# Side-chain changes in a minibinder against ribosomal protein uL23

Target, large ribosomal subunit protein uL23 from Psittacicella: MSNNSRLQSAIKYTIFTEKAAKLQSEKGVLTFVVDKRTNKVELAQAVEAVLGVKVKSINILNVKGKTKYRGNRKGRRSDFKKAYITLPADANLNQIESAIE

Starting minibinder, 85 residues: SDGEVAKMSKAQVRAAFRKLAKRVKRLGKKVAKKKTKKARKLAKYARKLRFHVRIRLKLKGQSARILRRQLRKYMRAFRKIKRAQ

The predicted pose of the binder on its target:
């Protein structure tokens, strides 16, 4: 299996909000939406392949979908799995962010 | 802009992500030249935005709908930085 297949099966996308950016800056925590079937071992491997550094810890949460509106039309968001990925304390966040270039 | 995003294919959205990454880098450098506390915070935020856009480009396996939604979110964050500088 190629690295790209593993990334497709574990990581869906990152979350970049003001809250997520603050966590990244202050605590070295990245926020990902991940596949519902993934586990911490697979996710750690996928994240390390993308970032080129080892992760310190992973916390996974199941997030329930909420009702949303599109104009006057009512819809419901899908449930998703969120992961908070803590990078090692000795990792230089600026260096990691630059290396992804 | 947001209307044009709604029509993009996967390939077009990926090209737009690459272009956005370059624009965010340029904006971050411009903001950093001001050397104020506000500008330093904005430059850090721009660097993080670019980091997330670059991660998006390394990931695969998402539908065009999801990719377009992500592009809109990143474009909004980019515009926020432009307004705040």
């Amino acid at each position: 299996m190629s690295n790209n297949s593993r990334l497709q099966s574990a990581i869906k996308y990152t979350i970049f909000t003001e809250k997520a950016a603050k966590l990244q800056s202050e605590k070295g925590v990245l926020t990902f939406v991940v596949d519902k079937r993934t586990n911490k071992v697979e996710l750690a491997q996928a994240v390390e392949a993308v970032l080129g550094v080892k992760v310190k810890s992973i916390n996974i949460l199941n997030v329930k979908g909420k009702t949303k509106y599109r104009g006057n039309r009512k819809g419901r968001r899908s449930d998703f799995k969120k992961a908070y990925i803590t990078l090692p304390a000795d990792a230089n966040l600026n260096q990691i962010e630059s290396a992804i270039e | 802009s947001d209307g044009e995003v709604a029509k993009m294919s996967k390939a077009q959205v990926r090209a737009a992500f690459r272009k956005l990454a370059k624009r965010v880098k340029r904006l971050g450098k411009k903001v950093a030249k001001k050397k104020t506390k506000k500008a330093r915070k904005l430059a850090k935020y721009a660097r993080k935005l670019r980091f997330h856009v670059r991660i998006r480009l390394k990931l695969k396996g998402q539908s065009a709908r999801i990719l377009r939604r992500q592009l809109r979110k990143y474009m909004r964050a980019f515009r926020k930085i432009k307004r705040a500088q």

The site spans a target strand and adjoining loops, from Ile11 to Phe16, and neighboring helices bearing Gln24, Ser25, Val50, Leu51 and the C-terminal stretch from Leu93 to Ile100. The binder faces it with helices 3 and 4 and the loop between them.

Every structure and binding outcome here is a computational prediction, not a measurement. Each variant is compared with the parent sequence, the best design up to that point.

## 1. Lys48Leu + Phe51Met

With Lys48Leu + Phe51Met introduced, predicted affinity for the target rises. On binder helix 3, Leu48 keeps lysine's contacts with target Phe16, Gln24 and Ser25, though not its hydrogen bond to Ser25. Binder Phe51 lay against target Gln24, Leu30, Leu51, Glu97 and Ile100, whereas methionine settles among Leu93, Ile96 and Ile100. A flexible nonpolar chain may suit that hydrophobic patch, but neither change is tested alone. Both enter the parent sequence.

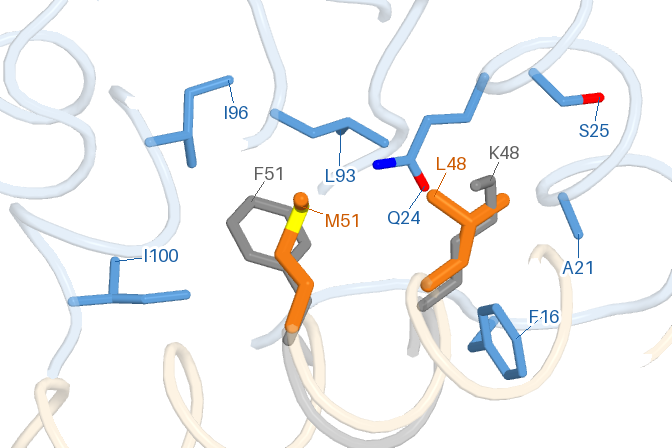
Lys48Leu + Phe51Met near target Phe16, Gln24, Leu93 and Ile100, with old side chains gray, new ones orange and target residues blue. Only one of the repeated predictions is pictured each time, with dashes for its possible hydrogen bonds; the text counts only contacts that most of the models share.

## 2. Gln70Asp

Gln70Asp is predicted to be affinity-reducing. Gln70, on binder helix 4, rests against target Tyr13, which aspartate only grazes. Binder Arg56 gains contact with Tyr13 but loses its hydrogen bond to the target Lys12 backbone. The shorter, charged side chain is probably a poor partner for the aromatic ring.

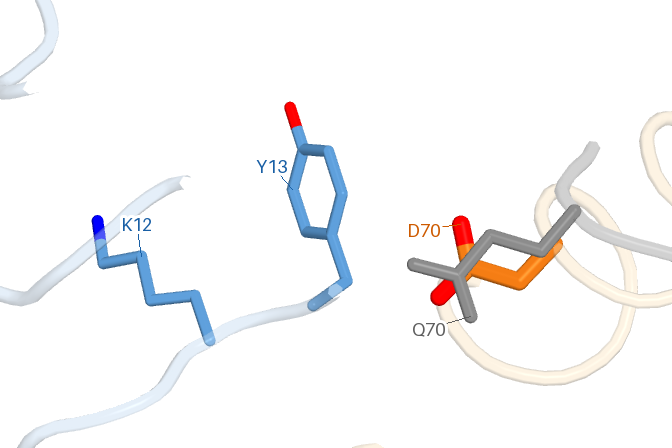
Gln70Asp beside target Lys12 and Tyr13.

## 3. Tyr45Leu + Leu48Tyr

Tyr45Leu + Leu48Tyr, placed in the parent sequence, shifts predicted binding unfavorably. On binder helix 3, Leu45 still meets target Phe16 but loses tyrosine's contact with Ala21. Tyr48 touches the same target residues as leucine did. The shorter reach at position 45 or the added bulk at 48 could be responsible.

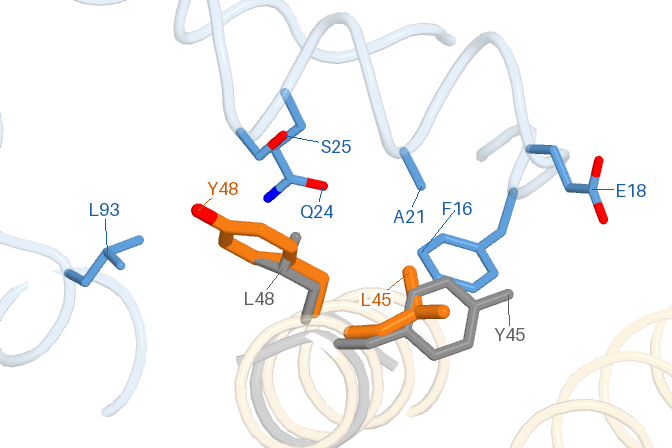
Tyr45Leu + Leu48Tyr near target Phe16, Ala21, Gln24 and Ser25.

## 4. Leu59Glu

With Leu59Glu, the binder's modelled hold on the target loosens sharply. Leu59, in the binder loop, lies against target Ile11, while glutamate only brushes Ile11, Lys12 and Tyr13. Binder Lys58 also loses its contacts with target Val50. Replacing a hydrophobic contact with a charge likely unsettles this edge of the interface.

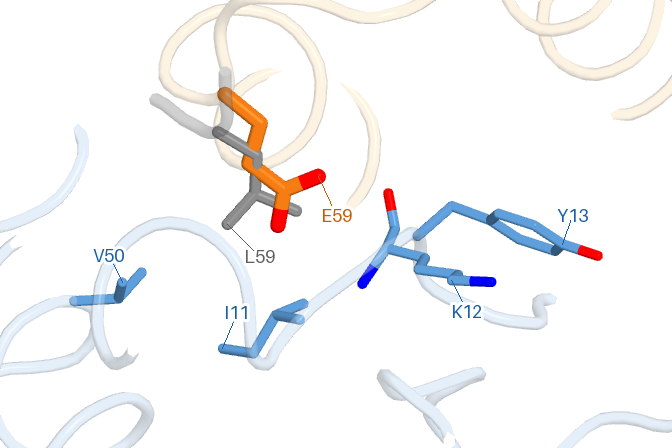
Leu59Glu near target Ile11, Lys12, Tyr13 and Val50.

## 5. Ile55Asn

The Ile55Asn change greatly hurts predicted binding. Ile55, on binder helix 3, nestles against target Thr14, Leu51 and Ile100. The asparagine variant yields no reliable bound arrangement, so its contacts cannot be read. A polar amide would plausibly be costly to bury in this largely nonpolar spot.

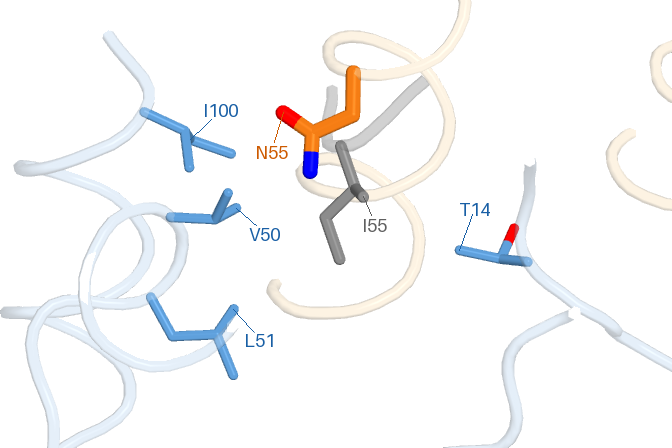
Ile55Asn with target Thr14, Val50, Leu51 and Ile100.

## 6. Ile55Leu

Ile55Leu in the binder is expected to leave affinity essentially intact. Leucine keeps the contacts with target Thr14 and Leu51 and exchanges Ile100 for Phe32. Taken with the asparagine result, this suggests that hydrophobic character matters more here than exact branching. The parent sequence retains Ile55.

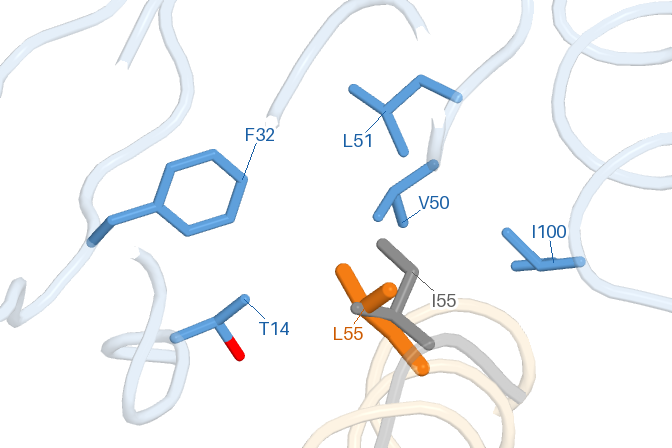
Ile55Leu among target Thr14, Phe32, Leu51 and Ile100.

## 7. Gln70Trp

With Gln70Trp introduced, computed affinity falls steeply. Tryptophan contacts target Tyr13 as glutamine does, but hydrogen bonds are lost from binder Arg56 to the target Lys12 backbone and from binder Tyr74 to target Thr14. The large ring may crowd its neighbors. Since aspartate also scores below the parent sequence, the position seems to prefer a neutral side chain of moderate size.

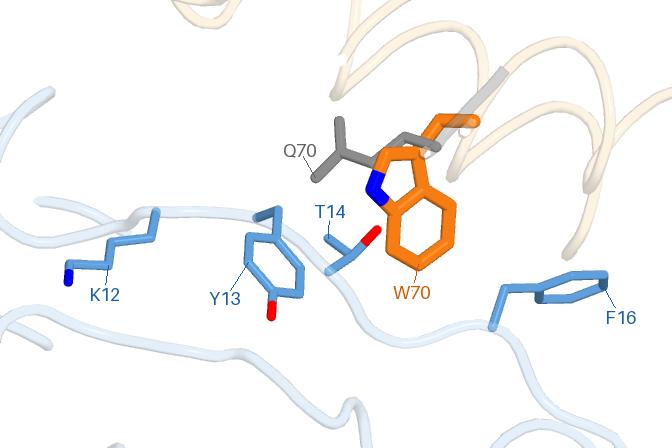
Gln70Trp near target Lys12, Tyr13 and Thr14.

## 8. Arg47Tyr + Ala77Met

Arg47Tyr + Ala77Met is predicted to be strongly affinity-reducing. Arg47, on binder helix 3, lies along target Leu93, hydrogen-bonds to Asn94 and forms a salt bridge with Glu97. Tyrosine gives up both polar links and bonds to the Leu93 backbone instead. On helix 4, Met77 touches target Phe16 as alanine did, while binder Tyr45 loses that contact. Either the lost charge or crowding at Phe16 could contribute.

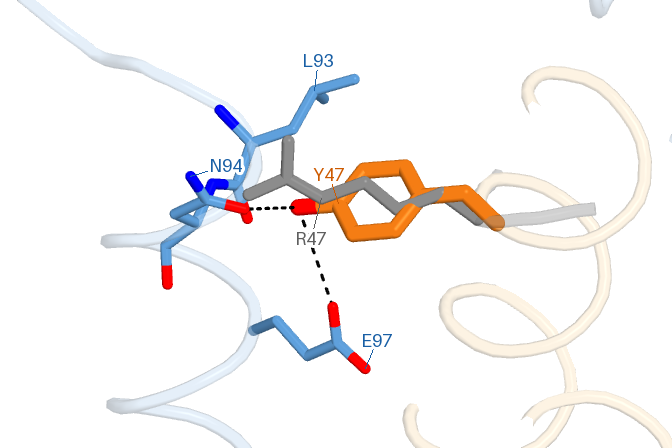
Arg47Tyr near target Leu93, Asn94 and Glu97.

## 9. Arg47Leu

Arg47Leu, placed in the parent sequence, shifts predicted binding very unfavorably. Leucine touches target Leu93, Asn94 and Glu97 but can form neither the hydrogen bond nor the salt bridge. Binder Arg50 and Arg54 pair with Glu97 instead, while binder His52 loses its bond to target Gln24 and binder Met51 leaves target Ile100. This single change suggests that nearby positive charges cannot substitute for Arg47.

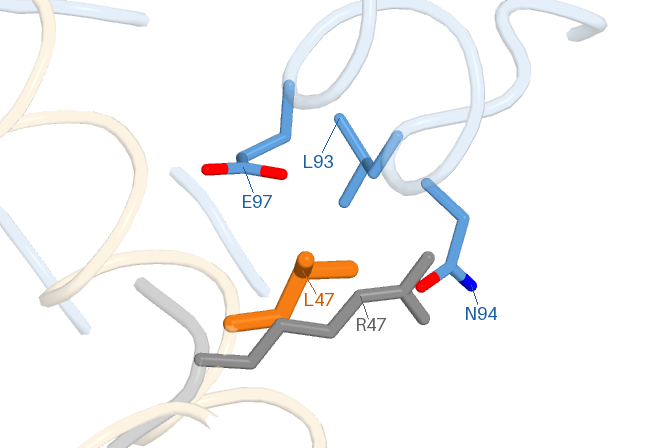
Arg47Leu against target Leu93, Asn94 and Glu97.

## 10. Tyr74Phe

With Tyr74Phe, the binder's modelled hold on the target tightens. Tyr74, on binder helix 4, hydrogen-bonds to target Thr14, whereas phenylalanine only skims Thr14 and Phe16. The contacts do not explain the gain, although the bond may not have repaid the cost of stripping water from the hydroxyl. Phe74 joins the parent sequence.

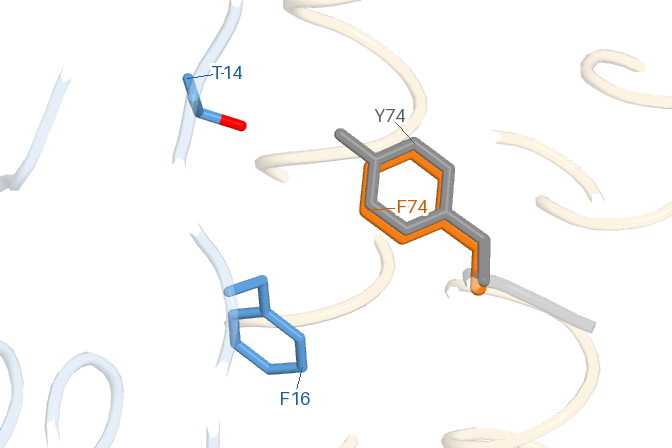
Tyr74Phe beside target Thr14 and Phe16.

## 11. His52Phe

The His52Phe change severely hurts predicted binding. His52, on binder helix 3, sits against target Thr14 and Phe16 and hydrogen-bonds to Thr14 and Gln24. Phenylalanine keeps the packing and reaches target Leu30, but has no ring nitrogens to make those bonds. The extra nonpolar contact apparently cannot compensate for leaving the polar partners unmatched.

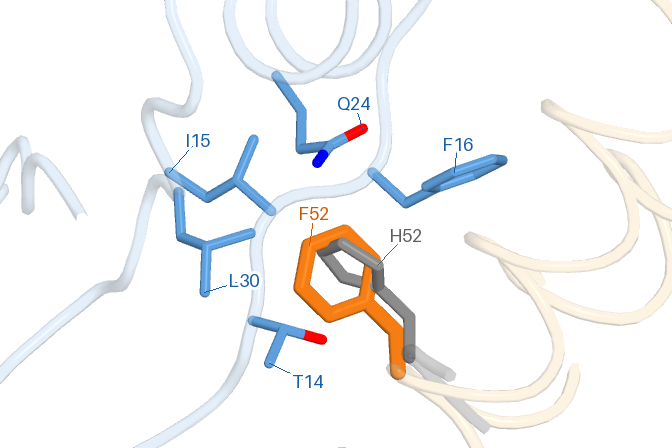
His52Phe among target Thr14, Phe16, Gln24 and Leu30.

## 12. Arg47His + Leu48Tyr

Arg47His + Leu48Tyr in the binder is expected to lower affinity substantially. Histidine keeps only the contact with target Leu93, losing Asn94 and Glu97. Tyr48 gains a hydrogen bond to the target Gln24 backbone but leaves Phe16. The result fits the other Arg47 replacements, although Tyr48, also present in variant 3, may share the cost.

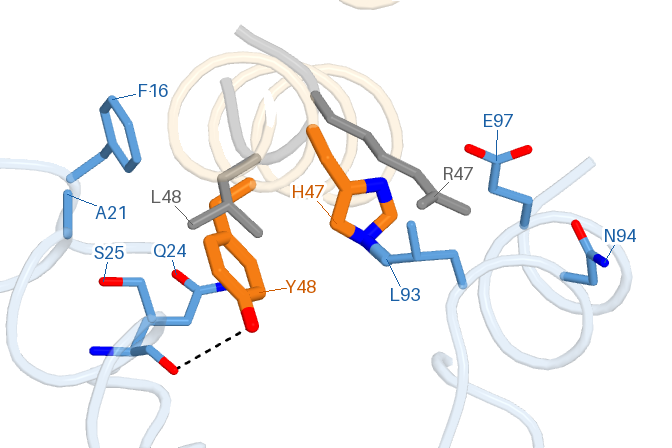
Arg47His + Leu48Tyr near target Phe16, Gln24, Leu93, Asn94 and Glu97.

## 13. Arg56Gln

With Arg56Gln introduced, predicted affinity rises. Arg56, on binder helix 3, hydrogen-bonds to the target Lys12 backbone. Glutamine instead rests on target Tyr13 and bonds to the Thr14 backbone. Binder Gln70 now bonds to that backbone too, and binder Phe74 settles against Thr14 as Ile55 leaves it. The shorter, neutral amide appears to match the strand's exposed backbone better. Gln56 is carried forward.

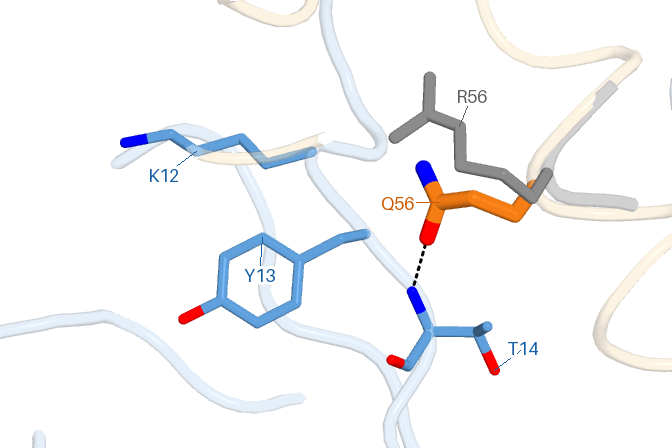
Arg56Gln along target Lys12, Tyr13 and Thr14.

## 14. Leu49Phe + Lys80Ile

Leu49Phe + Lys80Ile is predicted to be affinity-reducing. On binder helix 3, Phe49 contacts target Phe16 just as leucine does. On helix 4, isoleucine abolishes the salt bridge from Lys80 to target Glu18 and finds no stable partner. The lost ion pair is a plausible cause, but the larger ring at position 49 cannot be excluded.

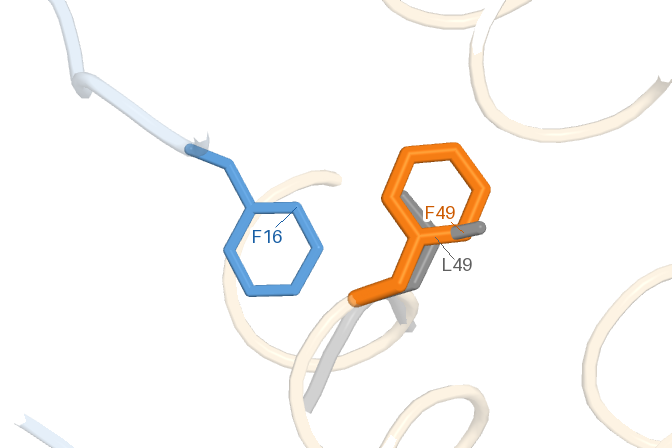
Leu49Phe beside target Phe16.

## 15. Leu49Ala + Ile66Val

Leu49Ala + Ile66Val, placed in the parent sequence, leaves predicted binding about where it was. Both smaller side chains keep their partners: Ala49 meets target Phe16, and Val66, on binder helix 4, meets target Tyr13. Binder Phe74 and Leu59 gain contacts with those rings, respectively, perhaps offsetting the lost bulk. Neither change is adopted.

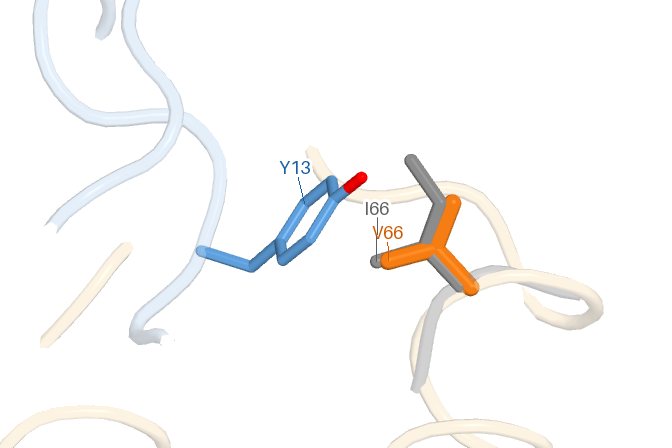
Ile66Val beside target Tyr13.

## 16. Ile66Leu

With Ile66Leu, the binder's modelled hold on the target is effectively unchanged. Leucine lies against target Tyr13 as isoleucine does, while binder Gln62 loses its packing against target Lys12. Position 66 seems to accept several aliphatic shapes. The parent sequence keeps Ile66.

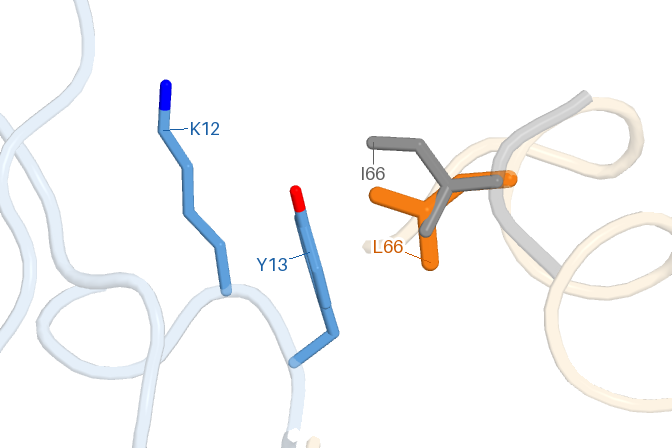
Ile66Leu near target Lys12 and Tyr13.

## Final design

The best design is variant 13, which carries Lys48Leu + Phe51Met + Arg56Gln + Tyr74Phe. It is predicted to bind far better than the starting design, and its interface is modelled with confidence.

Final sequence: SDGEVAKMSKAQVRAAFRKLAKRVKRLGKKVAKKKTKKARKLAKYARLLRMHVRIQLKLKGQSARILRRQLRKFMRAFRKIKRAQ

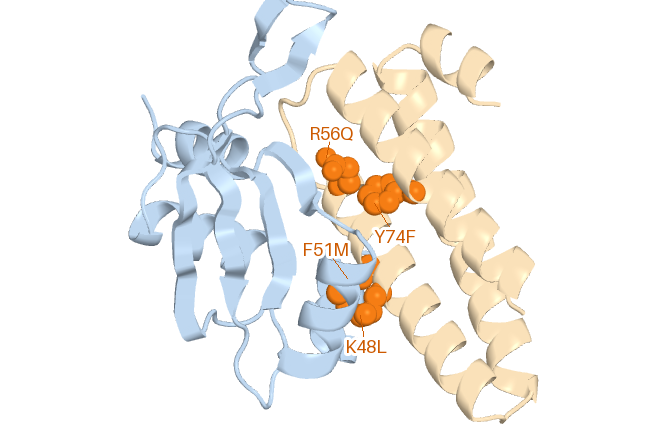
The final complex, with the target pale blue, the binder pale orange and side chains that differ from the start as orange spheres.

## What the target wants from a binder

The predictions favor hydrophobic packing interspersed with specific polar contacts, mostly from binder helix 3. Binder position 55 needs a nonpolar side chain, isoleucine or leucine, against target Leu51 and its neighbors, and position 59 is better served by leucine than glutamate against target Ile11. Binder Leu48 and Met51 are favored as a pair, facing target Phe16 and the Leu93, Ile96 and Ile100 patch, respectively.

The polar contacts to preserve are binder Arg47 with target Asn94 and Glu97, and binder His52 with target Thr14 and Gln24. Along target Tyr13 and the Thr14 backbone, the models prefer glutamine at binder positions 56 and 70, with phenylalanine rather than tyrosine at 74. Binder Tyr45 and Lys80 are worth keeping, though the evidence comes only from paired changes. Positions 49 and 66 appear to tolerate other aliphatic residues.

The predictions argue against polar or charged groups at binder positions 55 and 59, a short acid or bulky ring at 70, and nonpolar replacements that strip Arg47 or His52 of their polar partners.